Interviewer: A phenylalanine, the only aromatic residue at the site, sits on a strand of our target, an OmpR/PhoB-type domain-containing protein from Alphaproteobacteria.

The target sequence is: MERALERPAPRRLLVGDVDLDPRTRSVKRGGRHVRIGPKEFRLLESLMEQPGRVLSRDELLRAVWGHAAEVELRTVDAHVSRLRRALVRGRESDPIETFRGVGYSFVER

The starting binder, a nanobody, is: QVQLVESGGGLVQVGGSLRLSCVVSGSIRDIIIMGWYRQAPGKRREMVADIINARRIYYAGSVKGRFTISRDNAKKTSYLQMNNVKPEDTGVYYCRLSSARDYWGQGTQVTVSS

Predicted starting complex, target first:
């Protein structure tokens, strides 16, 4: 069955200790609320949908900004940096892996 | 100029095996991802398998246990061994290589017949 015409309602994602709820647009890490903007939320959601997969900067740009002609790939890097700062506090591990010049992945732990 | 050339596609019977090759020509530095994607008629292109940093391998759930990706750095070649193929594996298979930029091959057709 092909679902190309409509995407189902976004669903809650739980990977490791990060819990993302698209209905409330909330993110929790180990029970702590994580405050992030709309673009960082879409980035995190995109990465968490396929844990361990490396999404290219181009894939992330299209997933978050669409086919906007004026958004550079460096914009993805800046928003990932902001997302990281919000997700990682104290002794928490960084769940985002960087692949320089290529993209990012979300890994459990 | 960098080119990716796929070969090895063709007709294969259900349950059979096929090996795809992707040869990289030209000079390229610091290959980060070597992988394969596929696209069936009327469907979106989907990831099949990636080798990341020559260490981590990620497979799509639909091919896990049946397909094996590998690379030969000396020959600048990526391989996709397809075993126990199913009708759902029919499509155009594209080689992908990521470094400072993404490179794609032109694709090779795989058709699984009963």
């Amino acid at each position: 069955m092909e679902r190309a015409l409509e995407r189902p309602a976004p669903r809650r994602l739980l990977v490791g200790d990060v819990d993302l709820d698209p209905r409330t647009r909330s993110v929790k890490r180990g029970g702590r609320h994580v405050r992030i903007g709309p673009k960082e939320f879409r980035l995190l959601e995109s990465l968490m949908e396929q844990p361990g997969r490396v999404l290219s900067r181009d894939e992330l740009l299209r997933a978050v900004w669409g086919h906007a002609a004026e958004v550079e790939l460096r914009t993805v890097d800046a928003h990932v940096s902001r997302l990281r700062r919000a997700l990682v506090r104290g002794r928490e591990s960084d769940p985002i892996e960087t692949f320089r010049g290529v993209g990012y992945s979300f890994v459990e732990r | 100029q960098v080119q990716l050339v796929e070969s090895g596609g063709g007709l294969v019977q259900v349950g059979g095996s096929l090996r795809l090759s992707c040869v990289v020509s030209g000079s390229i530095r610091d290959i980060i991802i070597m992988g394969w994607y596929r696209q069936a008629p009327g469907k979106r292109r989907e990831m099949v398998a990636d080798i990341i940093n020559a260490r981590r391998i990620y497979y799509a759930g639909s091919v896990k246990g049946r397909f094996t990706i590998s690379r030969d750095n000396a020959k600048k070649t990526s391989y996709l061994q397809m075993n126990n193929v199913k009708p759902e594996d029919t499509g155009v298979y594209y080689c992908r290589l990521s470094s400072a930029r993404d490179y794609w091959g032109q694709g090779t057709q795989v058709t699984v017949s009963s």

How are its edits judged?

Designer: Every structure here is predicted, and every effect on binding is computed from those models, with nothing measured. Each step edits the best binder so far, the incumbent, and is compared with it. Numbering is sequential along each chain.

Interviewer: The first step is I33L, in CDR1. What does Ile33 touch?

Designer: That is unknown, as the starting design has no reliable placement on the target. With the edit, predicted affinity rises sharply, making this the incumbent. Leu33 rests against the target's Val54 and Val102. Leucine branches farther from the backbone than isoleucine, which may fit this hydrophobic patch better.

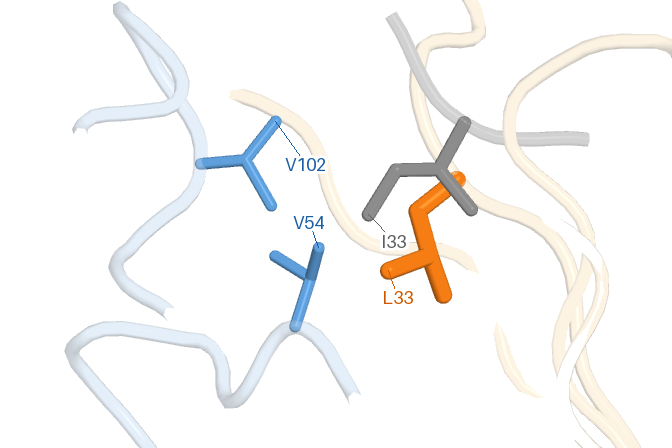
I33L beside Val54 and Val102, with the old side chain gray, the new one orange and target residues blue. Here and below, any dashes link polar atoms that lie close in one sampled model; the text goes by what most predictions agree on, which may be fewer bonds.

Interviewer: What about R56H, in CDR2?

Designer: Arg56 forms a salt bridge with the target's Glu97, lies against that phenylalanine, Phe99, and hydrogen-bonds to Ser105 and the Gly52 backbone. Predicted affinity holds roughly level, so the incumbent stays. His56 keeps only the Phe99 contact, suggesting that its ring packing can make up for the lost polar bonds.

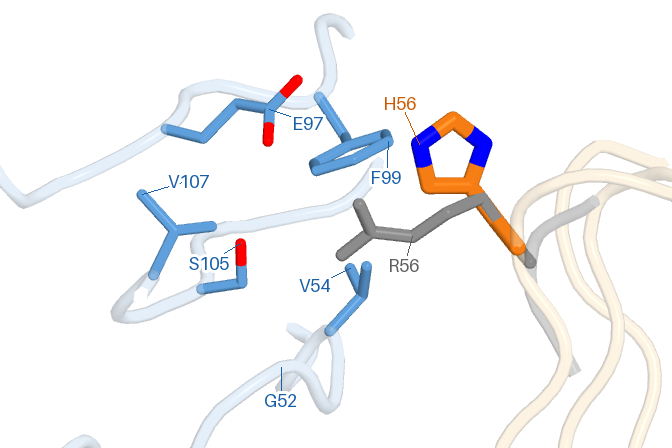
R56H with target Gly52, Glu97, Phe99 and Ser105.

Interviewer: And Y58Q, in the same loop?

Designer: Tyr58 covers the target's Gly52 and Arg53. The variant underperforms badly in silico and cannot be placed with confidence. Glutamine probably lacks the broad, flat face that suits this target loop.

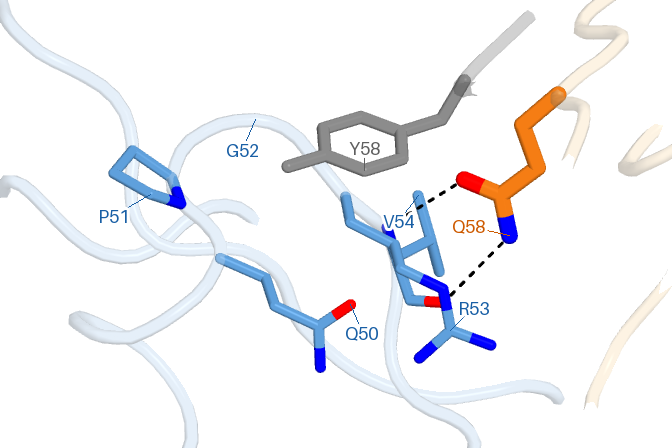
Y58Q beside the target loop from Gln50 to Val54.

Interviewer: What does S98D do in CDR3?

Designer: Ser98 only grazes the target's Ser56 and Val102. Predicted affinity falls steeply, and no dependable pose emerges. A charge beside a hydrophobic valine may be costly to bury.

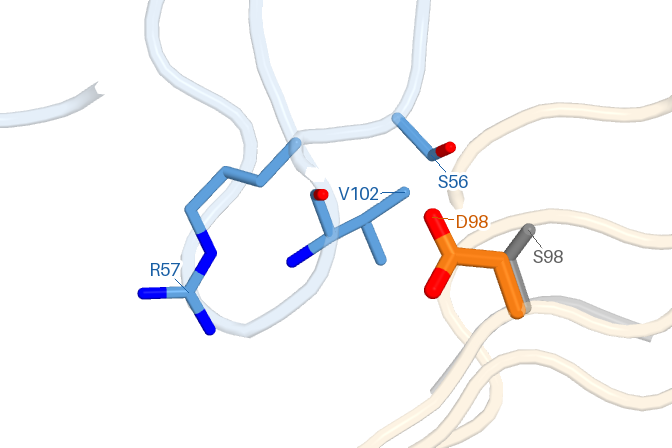
S98D laid onto the earlier pose, with target Ser56, Arg57 and Val102.

Interviewer: D102R reverses a charge in CDR3. What surrounds it?

Designer: Asp102 hydrogen-bonds to the target's Ser56 and touches Asp58, close to the negative charges of both Asp58 and Glu59. The edit brings a large fall in predicted affinity and leaves the placement uncertain. Aspartate's short reach and hydrogen bond may matter more than charge matching at this helix.

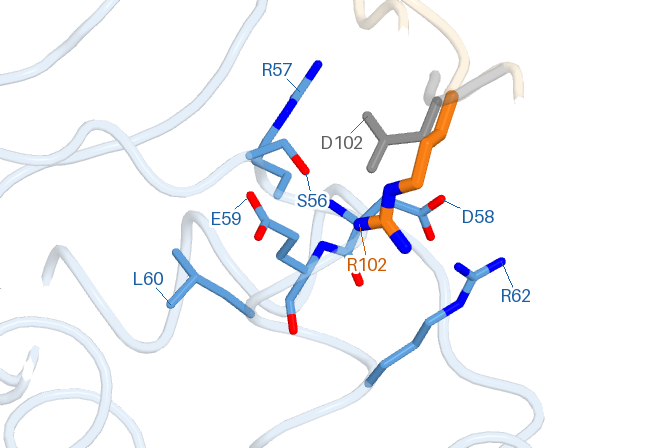
D102R laid onto the earlier pose, with target Ser56, Asp58 and Glu59.

Interviewer: How does R56W fare?

Designer: Arg56 still engages the target's Gly52, Glu97, Phe99 and Ser105. Tryptophan underperforms by a wide margin in silico, with no trustworthy pose. Since histidine is tolerated, the larger ring system may simply be too bulky.

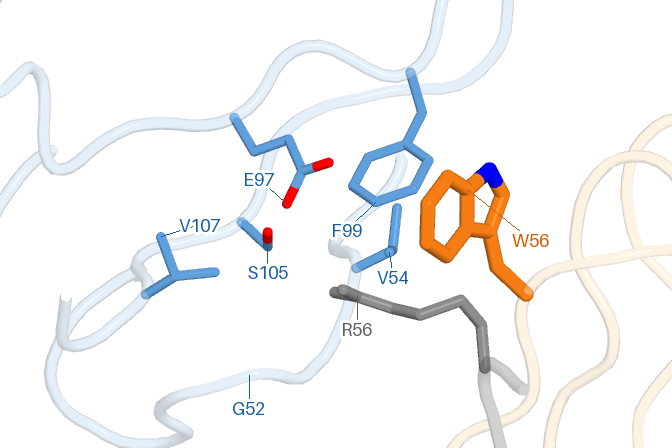
R56W with target Gly52, Glu97, Phe99 and Ser105.

Interviewer: The next step combines D50G, I52L and D102Q.

Designer: In CDR2, Asp50 pairs with the target's Arg53, and Ile52 contacts its Val54 and Phe99. Asp102 sits at target Ser56 and Asp58. Predicted affinity falls. The binder adopts a different pose, in which Gly50 has no steady partner, Leu52 keeps both contacts, and Gln102 bonds to the backbone of target Glu108. Losing polar anchors may allow the move, but no single edit can be blamed.

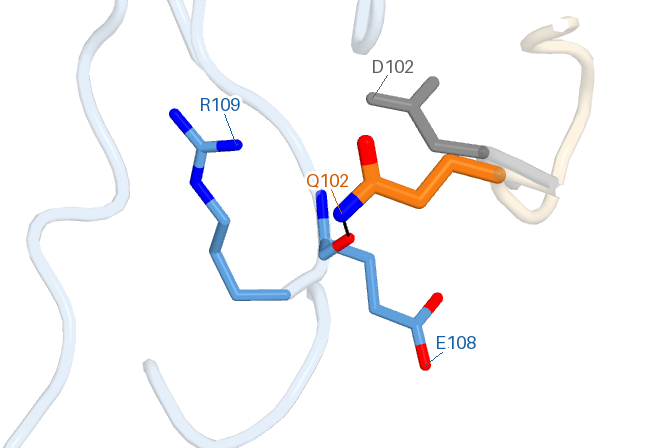
D102Q with target Glu108 and Arg109, the old binder laid onto the new pose.

Interviewer: Back in CDR1, what about I32T?

Designer: Ile32 leans on the target's Val102. The variant outperforms the incumbent in silico and replaces it. Thr32 merely brushes that valine. Binder Leu33 also leaves target Val54, while binder Arg56 and Arg96 lose hydrogen bonds to target Gly52 and Ser56, respectively. The contacts do not explain the gain.

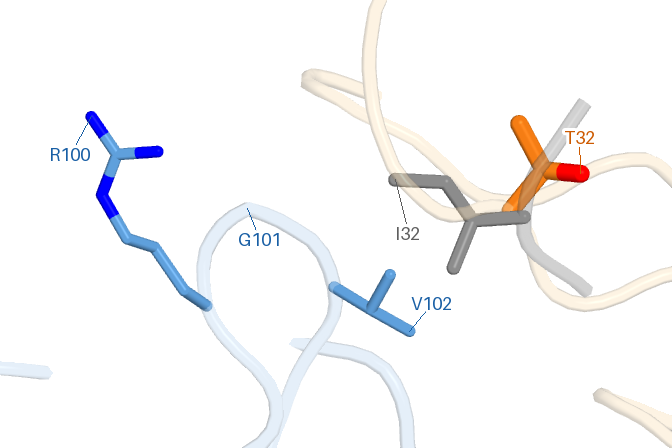
I32T with target Arg100, Gly101 and Val102.

Interviewer: And the neighboring edit, L33T?

Designer: Leu33 now rests on the target's Val102. Predicted affinity falls sharply, and the complex has no reliable arrangement. Threonine, like the original isoleucine, branches next to the backbone, so leucine's shape seems to matter.

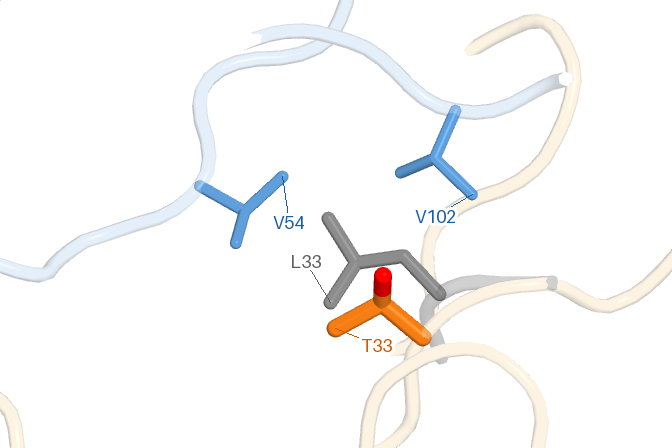
L33T with target Val54 and Val102.

Interviewer: What happens with R56K?

Designer: Arg56 holds the target's Glu97 and Phe99. Lysine underperforms in silico, although it keeps the salt bridge and the packing and adds contact with target Val54. A flat group, which arginine and histidine share, may sit better on the phenylalanine.

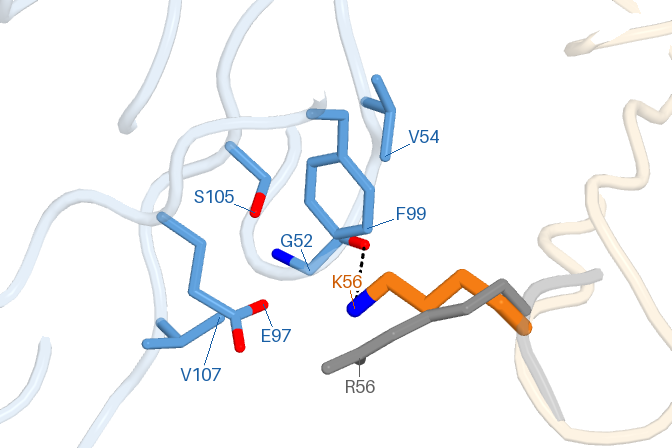
R56K with target Val54, Glu97 and Phe99.

Interviewer: How about D50Q?

Designer: Asp50 makes its salt bridge with the target's Arg53. Predicted affinity falls a long way. Gln50 bonds to the backbone of target Val54, and the pose shifts. Binder Leu33 trades target Val102 for Val54, framework Tyr37 loses hydrogen bonds to target Arg53 and Glu59, and framework Arg44 nears the like charge of target Arg62. These changes probably outweigh the new bond.

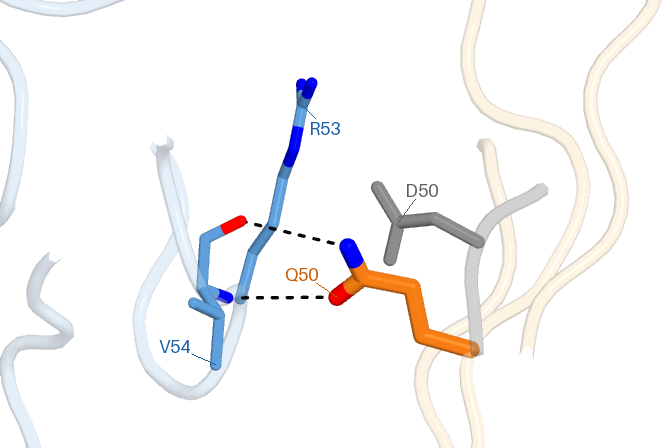
D50Q with target Arg53 and Val54.

Interviewer: The next step makes D50Q, S98T and A100V together.

Designer: Asp50 pairs with the target's Arg53. In CDR3, Ser98 skims target Ser56 and Val102, and Ala100 skims target Leu73 and Gly101. Predicted affinity rises, and all three edits are kept. Gln50 touches target Val54 and bonds to its backbone, Thr98 settles on target Val102, and Val100 makes a backbone-to-backbone hydrogen bond with target Gly101. Binder Arg101 gains a salt bridge to target Asp58, and binder Arg96 regains target Ser56. Since D50Q alone does poorly, the CDR3 pair probably supplies a closer fit, though their shares cannot be separated.

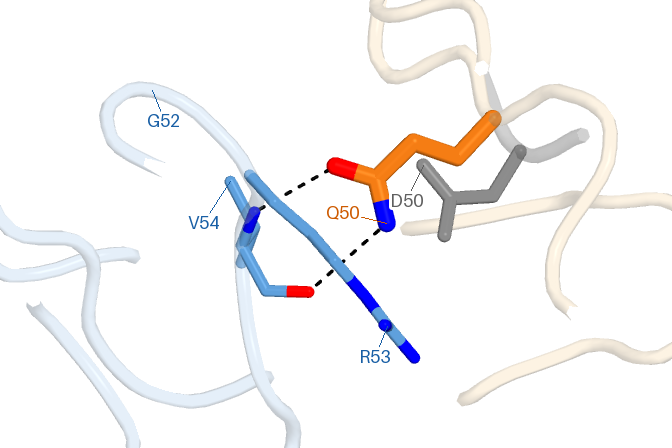
D50Q with target Gly52, Arg53 and Val54.

Interviewer: What does Y58R do to this incumbent?

Designer: Tyr58 lies over the target's Gly52 and Arg53. In silico, arginine underperforms heavily. It bonds to the target's Gly52 backbone and pairs with Glu97, but the pose shifts, costing binder Tyr37 its hydrogen bonds and Thr98 its packing. The new polar contacts apparently cannot replace the ring's role in seating the binder.

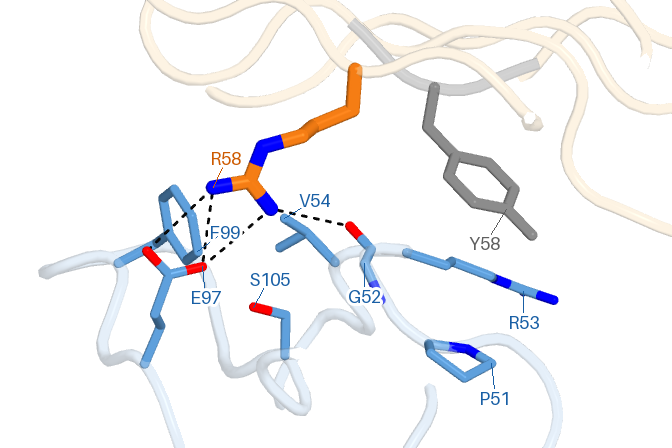
Y58R with target Gly52, Arg53 and Glu97.

Interviewer: And R56K in this background?

Designer: Arg56 again meets the target's Glu97 and Phe99. The fall in predicted affinity is large. Lys56 keeps both partners, yet binder Arg101 loses target Asp58 and Leu73. The side chain's shape may influence how CDR3 sits.

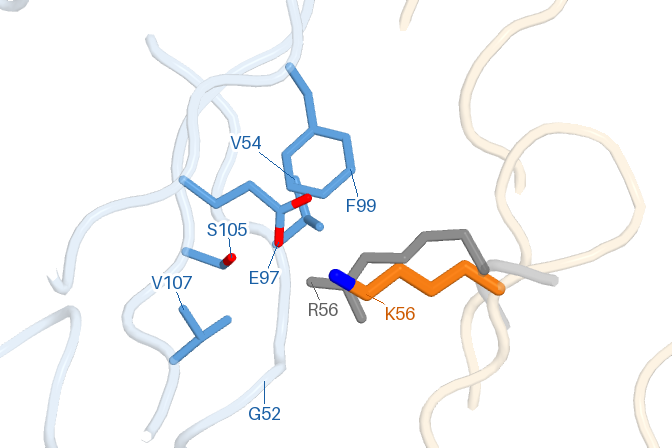
R56K with target Glu97, Phe99 and their neighbors.

Interviewer: R96K makes the same exchange in CDR3.

Designer: Arg96 hydrogen-bonds to the target's Ser56 and lies against Glu59 in a salt bridge. Lysine outperforms it in silico and joins the incumbent. Lys96 keeps just the salt bridge, while binder Leu33 recovers target Val54. The slimmer side chain may let the hydrophobic patch close up.

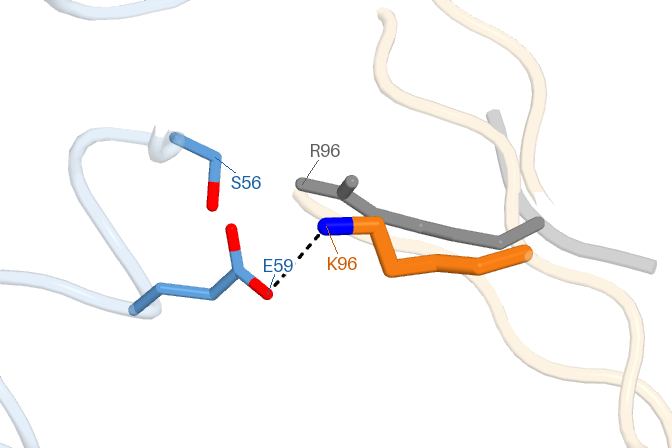
R96K with target Ser56 and Glu59.

Interviewer: What about I52R, K96Y and R101A together?

Designer: Ile52 touches the target's Phe99, Lys96 pairs with its Glu59, and Arg101 reaches its Asp58 and Leu73. Predicted affinity falls steeply, with no credible pose. Removing two salt bridges and putting a charge on a hydrophobic surface could each contribute.

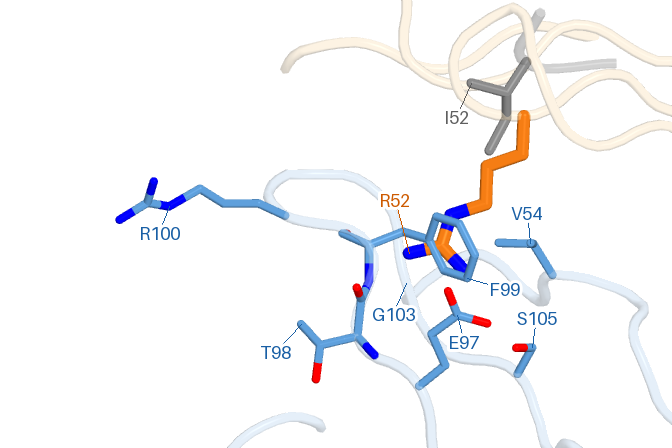
I52R laid onto the earlier pose, with target Val54, Glu97 and Phe99.

Interviewer: And Y58E?

Designer: Tyr58 now spans the target's Gln50, Gly52 and Arg53. Glutamate underperforms in silico. It touches target Val54 and bonds to its backbone in a shifted pose. Despite new contacts elsewhere, binder Thr32 and Thr98 leave target Val102, and Val100 loses its bond to target Gly101. Again, the ring seems to keep the binder aligned.

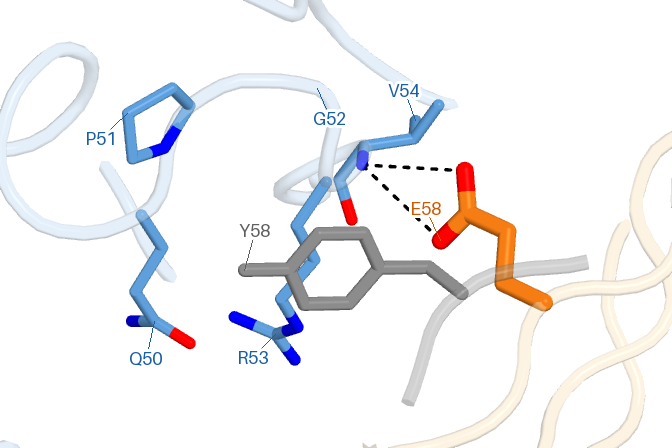
Y58E beside the target loop from Gln50 to Val54.

Interviewer: Where does that leave the design?

Designer: The overall best carries I32T, I33L, D50Q, R96K, S98T and A100V. It far outperforms the start in silico and has a confidently predicted interface.

Its sequence is: QVQLVESGGGLVQVGGSLRLSCVVSGSIRDITLMGWYRQAPGKRREMVAQIINARRIYYAGSVKGRFTISRDNAKKTSYLQMNNVKPEDTGVYYCKLTSVRDYWGQGTQVTVSS

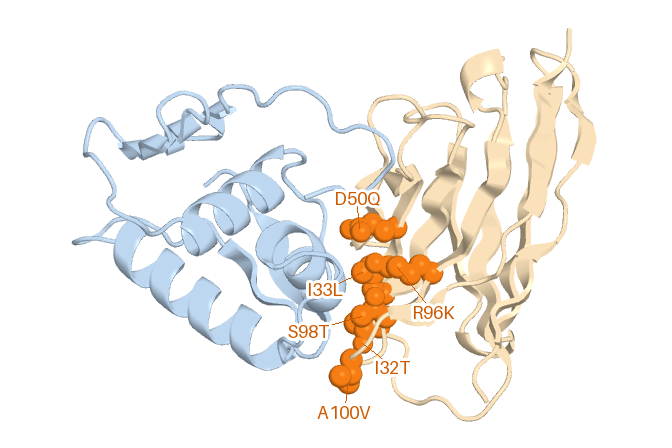
The final complex, with the target pale blue, the binder pale orange and side chains that differ from the start as orange spheres.

Interviewer: So what does this target want from a binder?

Designer: The predictions favor hydrophobic cover for the target's Val54, Phe99 and Val102, supplied by binder Leu33 and Ile52, with threonine preferred to isoleucine at position 32. They favor an aromatic Tyr58 over the target's Gly52 and Arg53, and a flat group of moderate size at binder position 56, arginine or possibly histidine, against Phe99.

Along the target's acidic helix, they favor binder Lys96 and Tyr37 facing Glu59, and Arg101 facing Asp58. Binder Asp102 stays despite its charge, bonding to target Ser56 and Asp58. Binder Gln50 is favored only in the company of Thr98 and Val100, which fit against target Val102 and Gly101.

On the binder, the predictions argue against branching next to the backbone at 33, lysine or tryptophan at 56, flexible polar residues at 58, aspartate at 98 and arginine at 102. They also caution against adding a polar bond at the cost of the packing that appears to hold the pose.